# Nanobody mutations against a Neisseriaceae integron-associated effector binding protein

The nanobody covered a surface of strands and adjoining loops on an integron-associated effector binding protein domain-containing protein from Neisseriaceae. This surface mixed aromatic and aliphatic side chains with polar groups and some positive charge. All structures and effects on binding here are a model's plausible estimates, and none was measured.

Target sequence: MTASQPQPTTVHAPMRIMGLQARTSLDQVHATLNDLWTRWQNDKAQRLPSFTLTTYCVYQYDDATPNEVLITIGRIVAQDLPTPPFAALTILPAQDYVRYEATATTPEAVFAQWQAIEQDPSIQRSFTTDFETYPINGNPKIYVGVQAALSE

Starting nanobody: QVQLQESGGGLVAAGGSLRLSCAASGNTFYIEPMGWYRQAPGKERELVASIFDDDDYDYADSVKGRFTISRDNAKNTVYLAMASLKPEDTAVYYCAALLSLNNNPTPEDSEYELYWGQGTQVTVSS

Co-folded model of the target and the binder:
């Protein structure tokens, strides 16, 4: 089974993501995501000053702790925005990604897309950063960090 | 320094169309992401459309289906095509972008600033 058509893309400059953050073990990712999204929906955190309408979910990995992931749900903010006490700041790195689109706006569609990505042997994942974008009008996207784009 | 410049505003009859452009100077800076805001008299500035990537964009409900954002990466230019314009779309339209000041950024380097254009007036007559 193949994922939706992958689209190579590059984030050309690091982006500041400010939002709700938790470090978790890989076997607790779903519980952590449920908690973060519930807090994001119920708190005023989604009102952080941002120049985009889109919500980001960022997964960051560290070779020193291979069974853990740092998850941030937030908004892209300008460099001059101070971090309020309820929020954490992380950096979405400038690197190459491959973008996939979920088939619907539901969490199940995003999960299914991730399963297809994880089974795709053609993608050379970097396991540094992956992220998802959640527009208010449109399907979520999944960006998988890669070392270099394969030939088109 | 880097500047954002809007163009394409003007007076148009209700039901008409306009295409706004926002161009950034400075070939060594990256413009990601970009957005379009508007401010009507007596109202707060509101974000109406944003774009992160060529195909990763979003719209406020008030303009969904009528406005289209797009980007030409070769020109560092973002467009806002506005169709089926209504008098309530009358506003000064601003573009904004996060512009990198670093020609060769590392993954950890977050040296970028939010830049605003000067604005372009859109007036929709009833």
């Amino acid at each position: 089974m193949t994922a939706s058509q992958p689209q190579p893309t590059t984030v050309h400059a690091p982006m500041r993501i400010m939002g709700l953050q938790a470090r978790t073990s890989l076997d607790q990712v779903h519980a952590t995501l449920n908690d973060l999204w519930t807090r994001w929906q119920n708190d005023k955190a989604q009102r952080l000053p941002s120049f985009t309408l889109t919500t980001y979910c960022v997964y960051q990995y560290d070779d020193a702790t291979p069974n853990e992931v740092l998850i941030t749900i937030g908004r892209i903010v300008a460099q001059d925005l101070p971090t309020p006490p309820f929020a954490a700041l992380t950096i979405l790195p400038a690197q190459d990604y491959v973008r996939y689109e979920a088939t619907a706006t539901t969490p199940e569609a995003v999960f299914a897309q991730w399963q297809a990505i994880e089974q795709d042997p053609s993608i050379q994942r970097s396991f540094t950063t992956d992220f998802e974008t959640y527009p208010i009008n449109g399907n979520p996207k999944i960006y998988v960090g890669v070392q270099a784009a394969l030939s088109e | 320094q880097v500047q954002l410049q809007e163009s394409g505003g003007g007076l148009v009859a209700a039901g008409g169309s306009l295409r706004l452009s926002c161009a950034a100077s400075g070939n060594t800076f990256y413009i990601e992401p970009m957005g379009w805001y508007r401010q009507a008299p007596g109202k707060e500035r509101e974000l109406v459309a944003s774009i992160f990537d060529d195909d990763d964009y979003d719209y406020a409900d008030s303009v969904k289906g009528r406005f289209t954002i797009s980007r030409d990466n070769a020109k560092n230019t973002v467009y806002l095509a506005m169709a089926s314009l209504k008098p309530e779309d009358t506003a000064v339209y601003y573009c904004a972008a996060l512009l990198s000041l670093n020609n060769n950024p590392t993954p950890e380097d977050s040296e970028y600033e939010l830049y605003w254009g000067q604005g372009t007036q859109v007036t929709v007559s009833s």

Numbering runs sequentially along each chain, without an antibody scheme. Each variant was made from and compared with the working design, initially the starting nanobody.

## Y30S/E32N/P33I

This CDR1 variant was predicted to destabilize the complex severely. Binder Tyr30 had rested against target His12, Glu32 had grazed the same stretch, and Pro33 had nestled against target Met15, Phe51, Thr52 and Ile76. The variant could not be placed reliably, so its contacts were unknown.

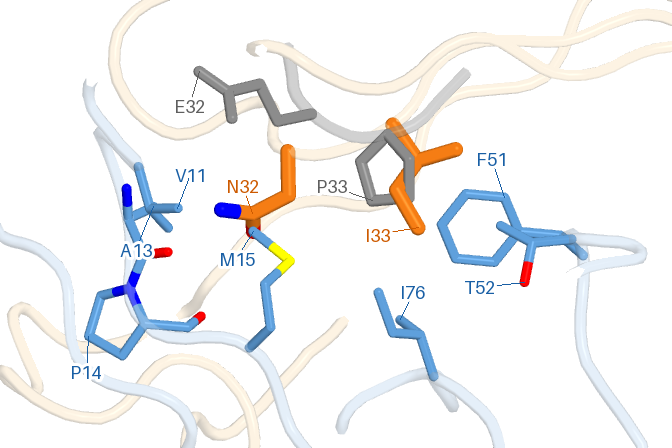
P33I and E32N overlaid on the earlier pose near target Met15, Phe51 and Ile76, with old side chains gray, new ones orange and target residues blue. These views use one predicted model apiece and draw its polar contacts as dashes; the text goes by what most predictions agree on, which may be fewer bonds.

## P107E/L114N

The CDR3 pair P107E/L114N outperformed the start in silico and became the working design. Binder Pro107 had lain against target Pro93, whereas glutamate only brushed target Pro14. Binder Asn114 kept leucine's contacts with target Phe51 and Ala78, and binder Glu32 gained packing on target Met15. These shifts did not clearly explain the gain.

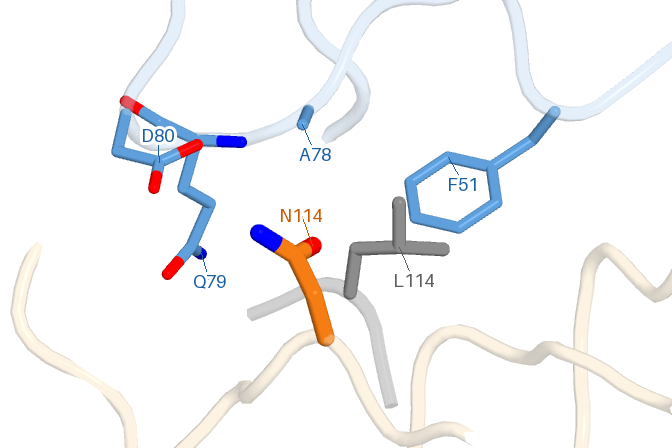
L114N beside target Phe51, Ala78 and Gln79.

## E32N/D58L/Y112F

A much weaker binder was expected from this variant, which had no dependable pose. Binder Glu32 had hydrogen-bonded to target His12, and CDR3 Tyr112 had covered target Ala13 and Pro14. CDR2 Asp58 had bonded to the backbone of target Ile136 and Asn137, which leucine's side chain cannot do.

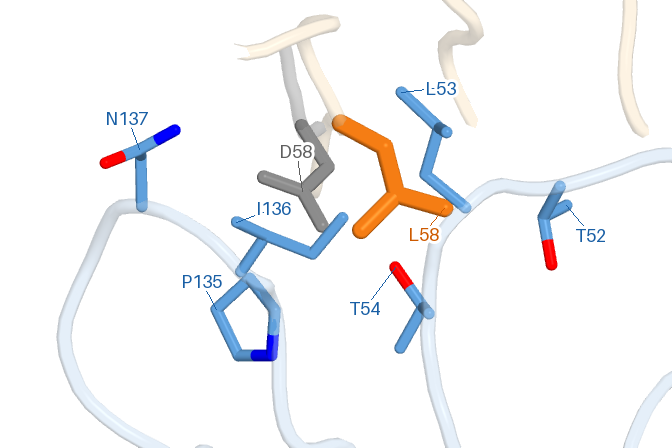
D58L overlaid on the earlier pose near target Leu53, Ile136 and Asn137.

## Y30S/E32L/F52I

These mutations were predicted to be very harmful, and the binding mode became uncertain. CDR2 Phe52 had filled a hydrophobic patch including target Tyr56, Ile76, Phe131 and Tyr143, which the smaller isoleucine may cover poorly. Both CDR1 side chains contacting target His12 were also replaced.

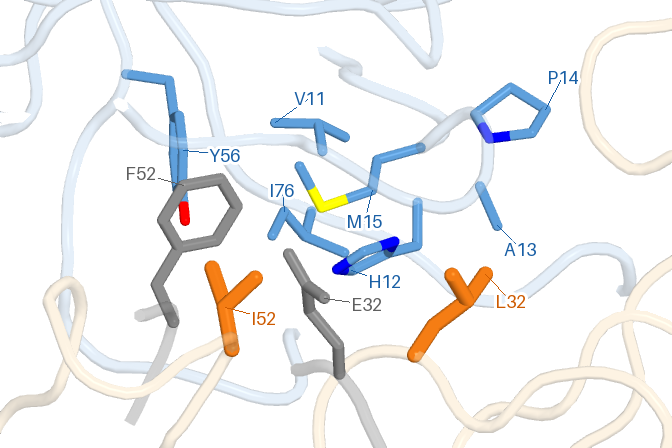
F52I and E32L near target His12, Met15, Tyr56 and Ile76.

## P33I/E111T

P33I/E111T underperformed badly in silico, with no trustworthy placement. CDR3 Glu111 had made no lasting target contact, so suspicion fell on binder Pro33, whose compact ring had fitted against target Met15, Thr52 and Ile76.

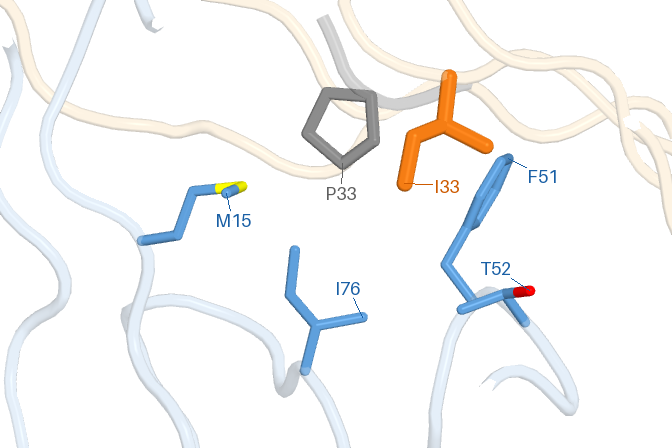
P33I among target Met15, Phe51, Thr52 and Ile76.

## Y30S/D55G/T106Y

The model predicted strong destabilization and could not settle on a pose. Glycine removed the salt bridge from CDR2 Asp55 to target Arg99, and serine removed the ring beside target His12. CDR3 Thr106 had only skimmed target Ala94.

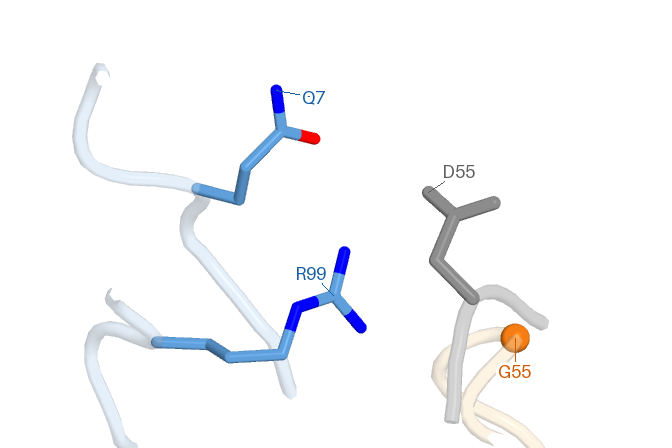
D55G overlaid on the earlier pose near target Gln7 and Arg99.

## Y57K/Y112S

This variant was expected to bind far more weakly, and its position was unresolved. CDR2 Tyr57 had scarcely reached target Pro135 and Asn137, while binder Tyr112 had lain on target Ala13 and Pro14. Losing the rings may have cost packing or loop support.

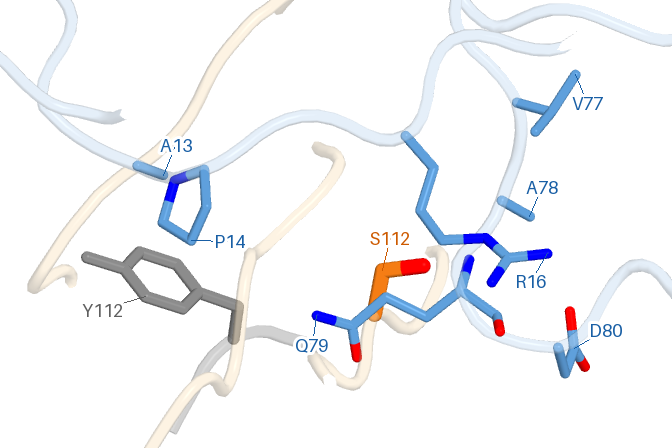
Y112S overlaid on the earlier pose near target Ala13, Pro14 and Gln79.

## S50V/D53E/N114S

Together these were predicted to be very harmful, leaving no reliable pose. CDR2 Ser50 had sat against target Thr52 and bonded to the target's Leu53 backbone, but valine lacks a hydroxyl. Glutamate lengthened binder Asp53, which had engaged target Thr9, Arg99 and Tyr143, and serine shortened binder Asn114 beside target Phe51.

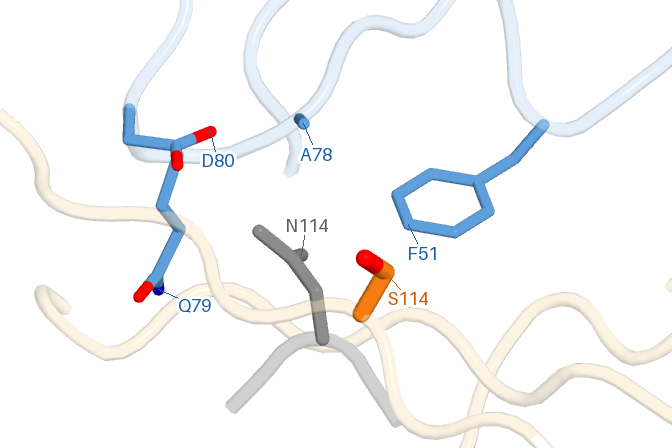
N114S overlaid on the earlier pose near target Phe51 and Ala78.

## F52V/D55Q/D56L

This CDR2 variant fell far below the working design in silico and could not be docked with confidence. It shrank binder Phe52, neutralized the partner of target Arg99, and removed the carboxylate of binder Asp56, which had hydrogen-bonded to target Thr133 and Tyr143. Any of these losses could have mattered.

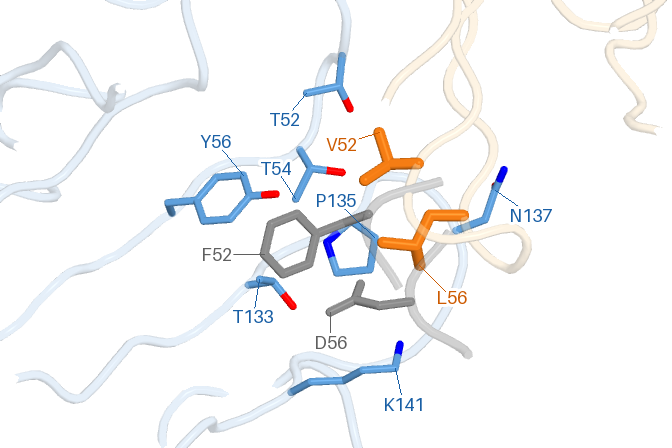
F52V and D56L near target Tyr56, Thr133 and Lys141.

## S110N/E111T/N114A

These CDR3 mutations were predicted to stabilize the complex and were carried forward. Binder Ser110 and Glu111 had lacked steady contacts, whereas Asn110 packed against target Gln79 and Thr111 lightly touched target Ala13, Pro14 and Gln79. Binder Ala114 kept target Phe51 but no longer packed on Ala78. A closer fit around target Gln79 may have helped.

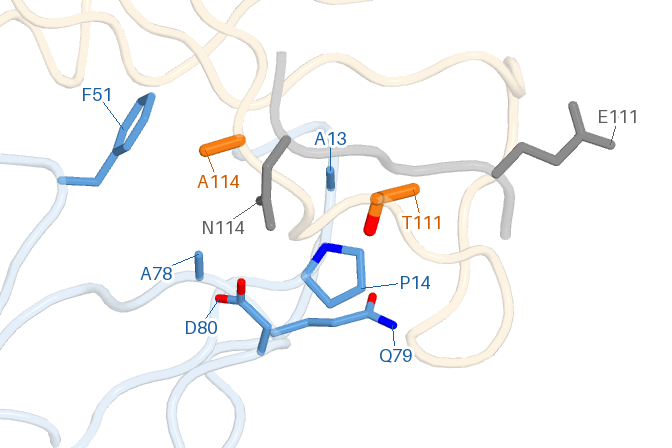
N114A and E111T near target Pro14, Phe51 and Gln79.

## P33I/E108P

A far weaker binder was predicted for P33I/E108P. Binder Ile33 contacted target Phe51 and Thr52, losing proline's packing on Met15 and Ile76. Despite some new contacts elsewhere, binder Phe52 lost target Tyr56 and Ile76, and binder Ser50 lost its hydrogen bond. CDR3 position 108 had no steady contact either way, suggesting that isoleucine disturbed the hydrophobic core of the interface.

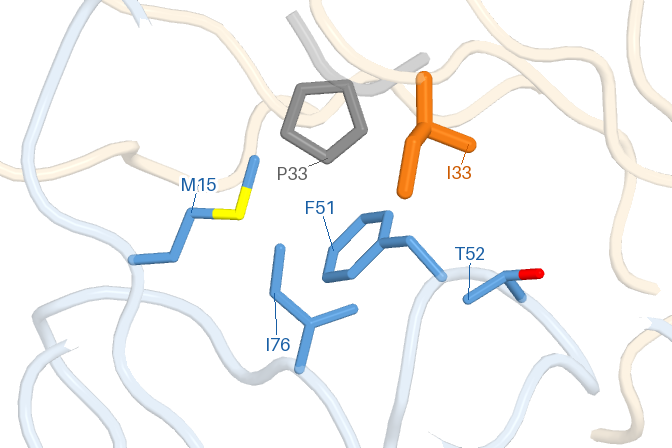
P33I beside target Met15, Phe51, Thr52 and Ile76.

## F52H/D53F/T106A

This combination was predicted to destabilize the complex greatly and gave no credible pose. Polar histidine probably suited the hydrophobic patch less well than binder Phe52 had. Bulky phenylalanine replaced binder Asp53 beside target Thr9, Arg99 and Tyr143, while binder Thr106 had merely grazed target Pro14.

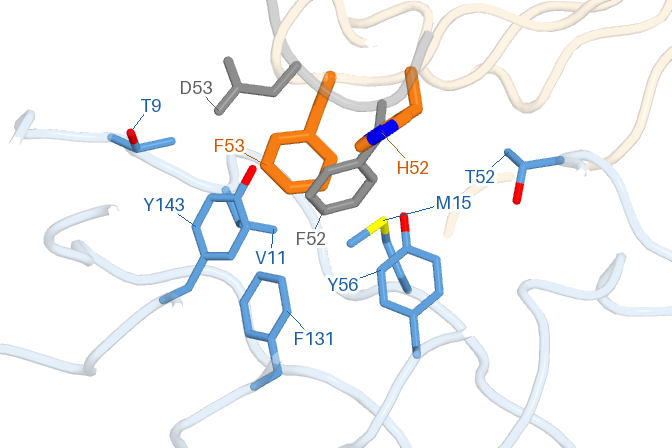
D53F and F52H near target Thr9, Tyr56, Phe131 and Tyr143.

## P33I/Y112G

P33I/Y112G underperformed heavily in silico, with its placement undetermined. Besides losing binder Pro33, it stripped away the Tyr112 ring that had covered target Pro14 and Met15. Flexible glycine might also have loosened that position's backbone hydrogen bond to target Gln79.

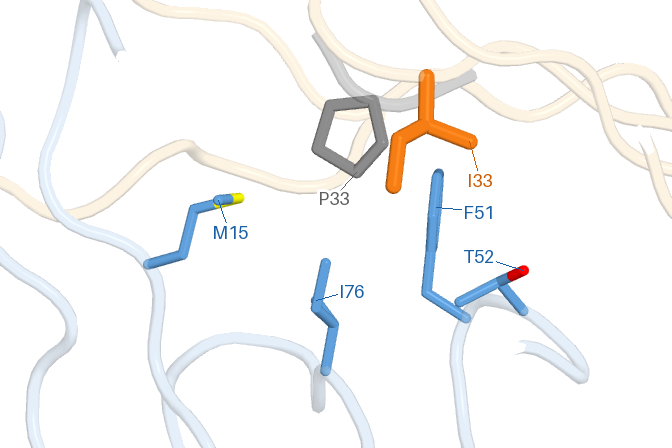
P33I with target Met15, Phe51, Thr52 and Ile76.

## S50W/N110R/T111E

The prediction was that these mutations were very harmful, and no firm pose emerged. Tryptophan was probably too large for the place of binder Ser50 against target Thr52 and Leu53. The other mutations put charges into CDR3 next to target Gln79.

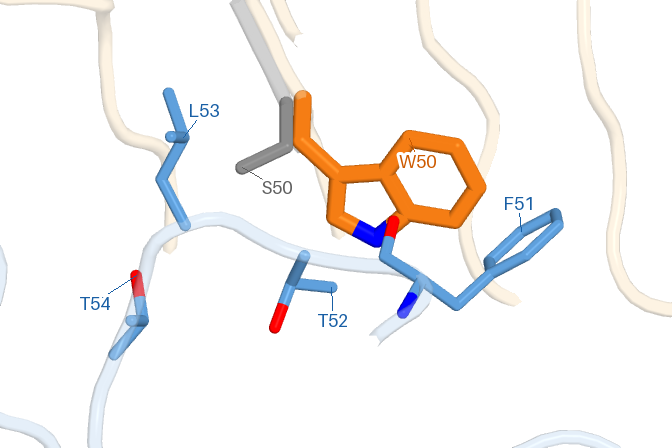
S50W overlaid on the earlier pose near target Thr52 and Leu53.

## G35S/E107Q

Much weaker binding was expected of G35S/E107Q. CDR1 Gly35 had hardly touched target Phe51, and serine gained a hydrogen bond to its backbone. However, binder Gln107 lost glutamate's packing on target Ile91, binder Pro33 lost target Ile76, and binder Asp53 and Asp56 each lost a contact with target Tyr143. The new bond may have come at the expense of the overall fit.

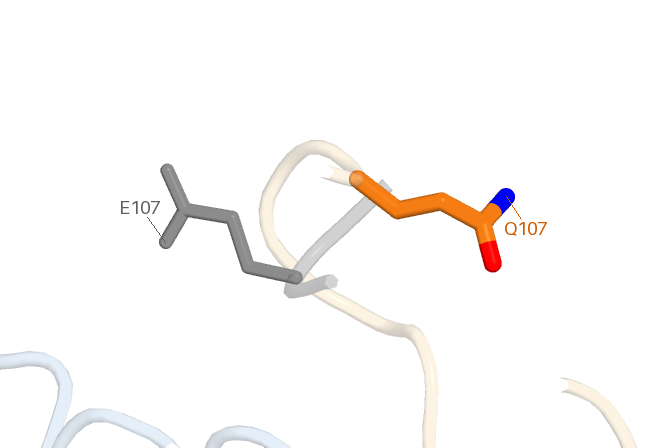
E107Q, with the old binder overlaid on the new pose and no target residue close enough to draw.

## D53V/A97S/T111Y

This variant was predicted to be helpful and became the working design. Binder Val53 packed against target Tyr143, giving up aspartate's hydrogen bonds and its salt bridge to target Arg99. Neighbors appeared to compensate: binder Asp54 bonded to target Thr9, and binder Asp56 formed a salt bridge with target Lys141. In CDR3, Ser97 only brushed target Phe51, as alanine had, and Tyr111 only brushed target Gln79. Valine's contribution was not isolated.

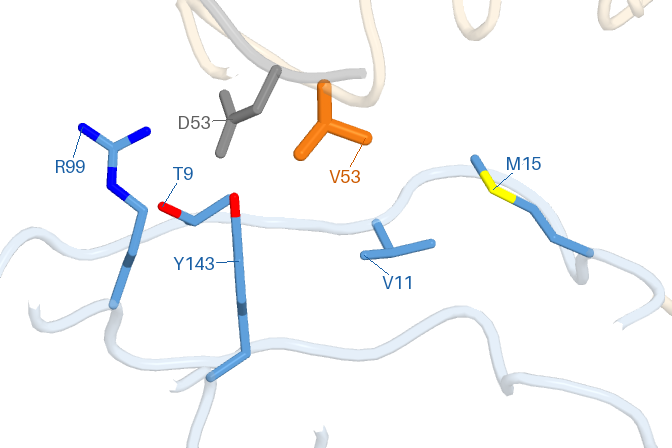
D53V near target Thr9, Arg99 and Tyr143.

## S50P/D55S/Y112H

Severe destabilization was predicted here, without a usable pose. Proline removed the hydroxyl of binder Ser50 and constrained its backbone. Serine at 55 removed the remaining salt bridge to target Arg99, and histidine replaced binder Tyr112 against target Ala13.

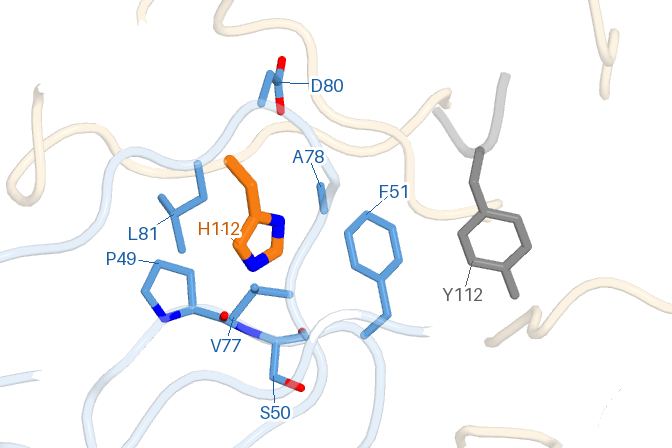
Y112H overlaid on the earlier pose near target Phe51, Val77 and Ala78.

## I51N/D58G/S97G

These mutations were predicted to be harmless but brought no clear gain, so they were not kept. Binder Gly58 lost aspartate's hydrogen bonds to target Thr54, Ile136 and Asn137, while binder Glu32 gained bonds to target His12, perhaps offsetting the loss. Binder positions 51 and 97 remained marginal contacts of target Thr52 and Phe51, respectively.

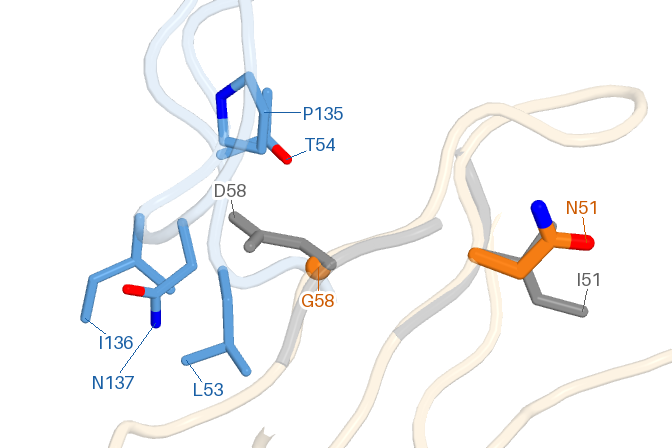
D58G and I51N near target Leu53, Thr54, Ile136 and Asn137.

## The final design

The best design carried D53V/A97S/P107E/S110N/E111Y/L114A relative to the start. It was expected to be a far stronger binder, with a confidently modelled interface.

Final nanobody: QVQLQESGGGLVAAGGSLRLSCAASGNTFYIEPMGWYRQAPGKERELVASIFVDDDYDYADSVKGRFTISRDNAKNTVYLAMASLKPEDTAVYYCASLLSLNNNPTEEDNYYEAYWGQGTQVTVSS

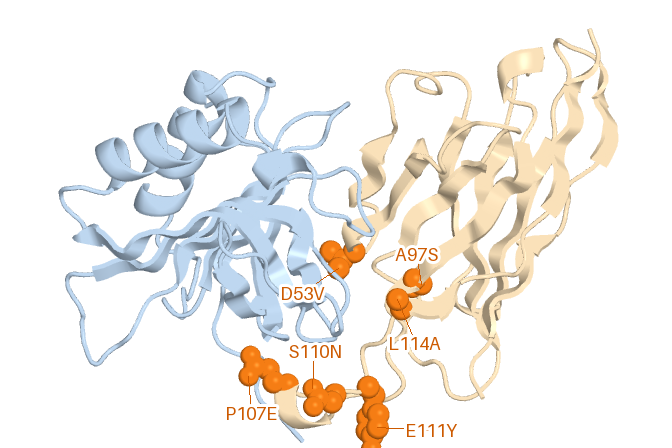
The final complex, with the target pale blue, the binder pale orange and side chains that differ from the start as orange spheres.

## What the target wants from a binder

The predictions favored a hydrophobic core, with binder Phe52 against target Tyr56, Ile76, Phe131 and Tyr143, and compact Pro33 against target Met15 and Ile76. Around it they favored small, polar Ser50 by the target's Leu53 backbone, acidic Asp55 and Asp56 facing target Arg99 and Lys141, and tyrosines at binder positions 30 and 112 along the target's His12 loop.

Binder position 53 accommodated valine against target Tyr143, and position 114 needed no more than alanine against target Phe51. Binder positions 107, 110 and 111 accepted changes, and Asp58 appeared dispensable in one combination despite its hydrogen bonds.

The predictions argued against isoleucine at binder position 33, smaller or polar residues at 52, bulkier ones at 50, losing the charge at 55, and replacing either tyrosine. Because mutations always came in groups, these preferences are inferences from recurring patterns.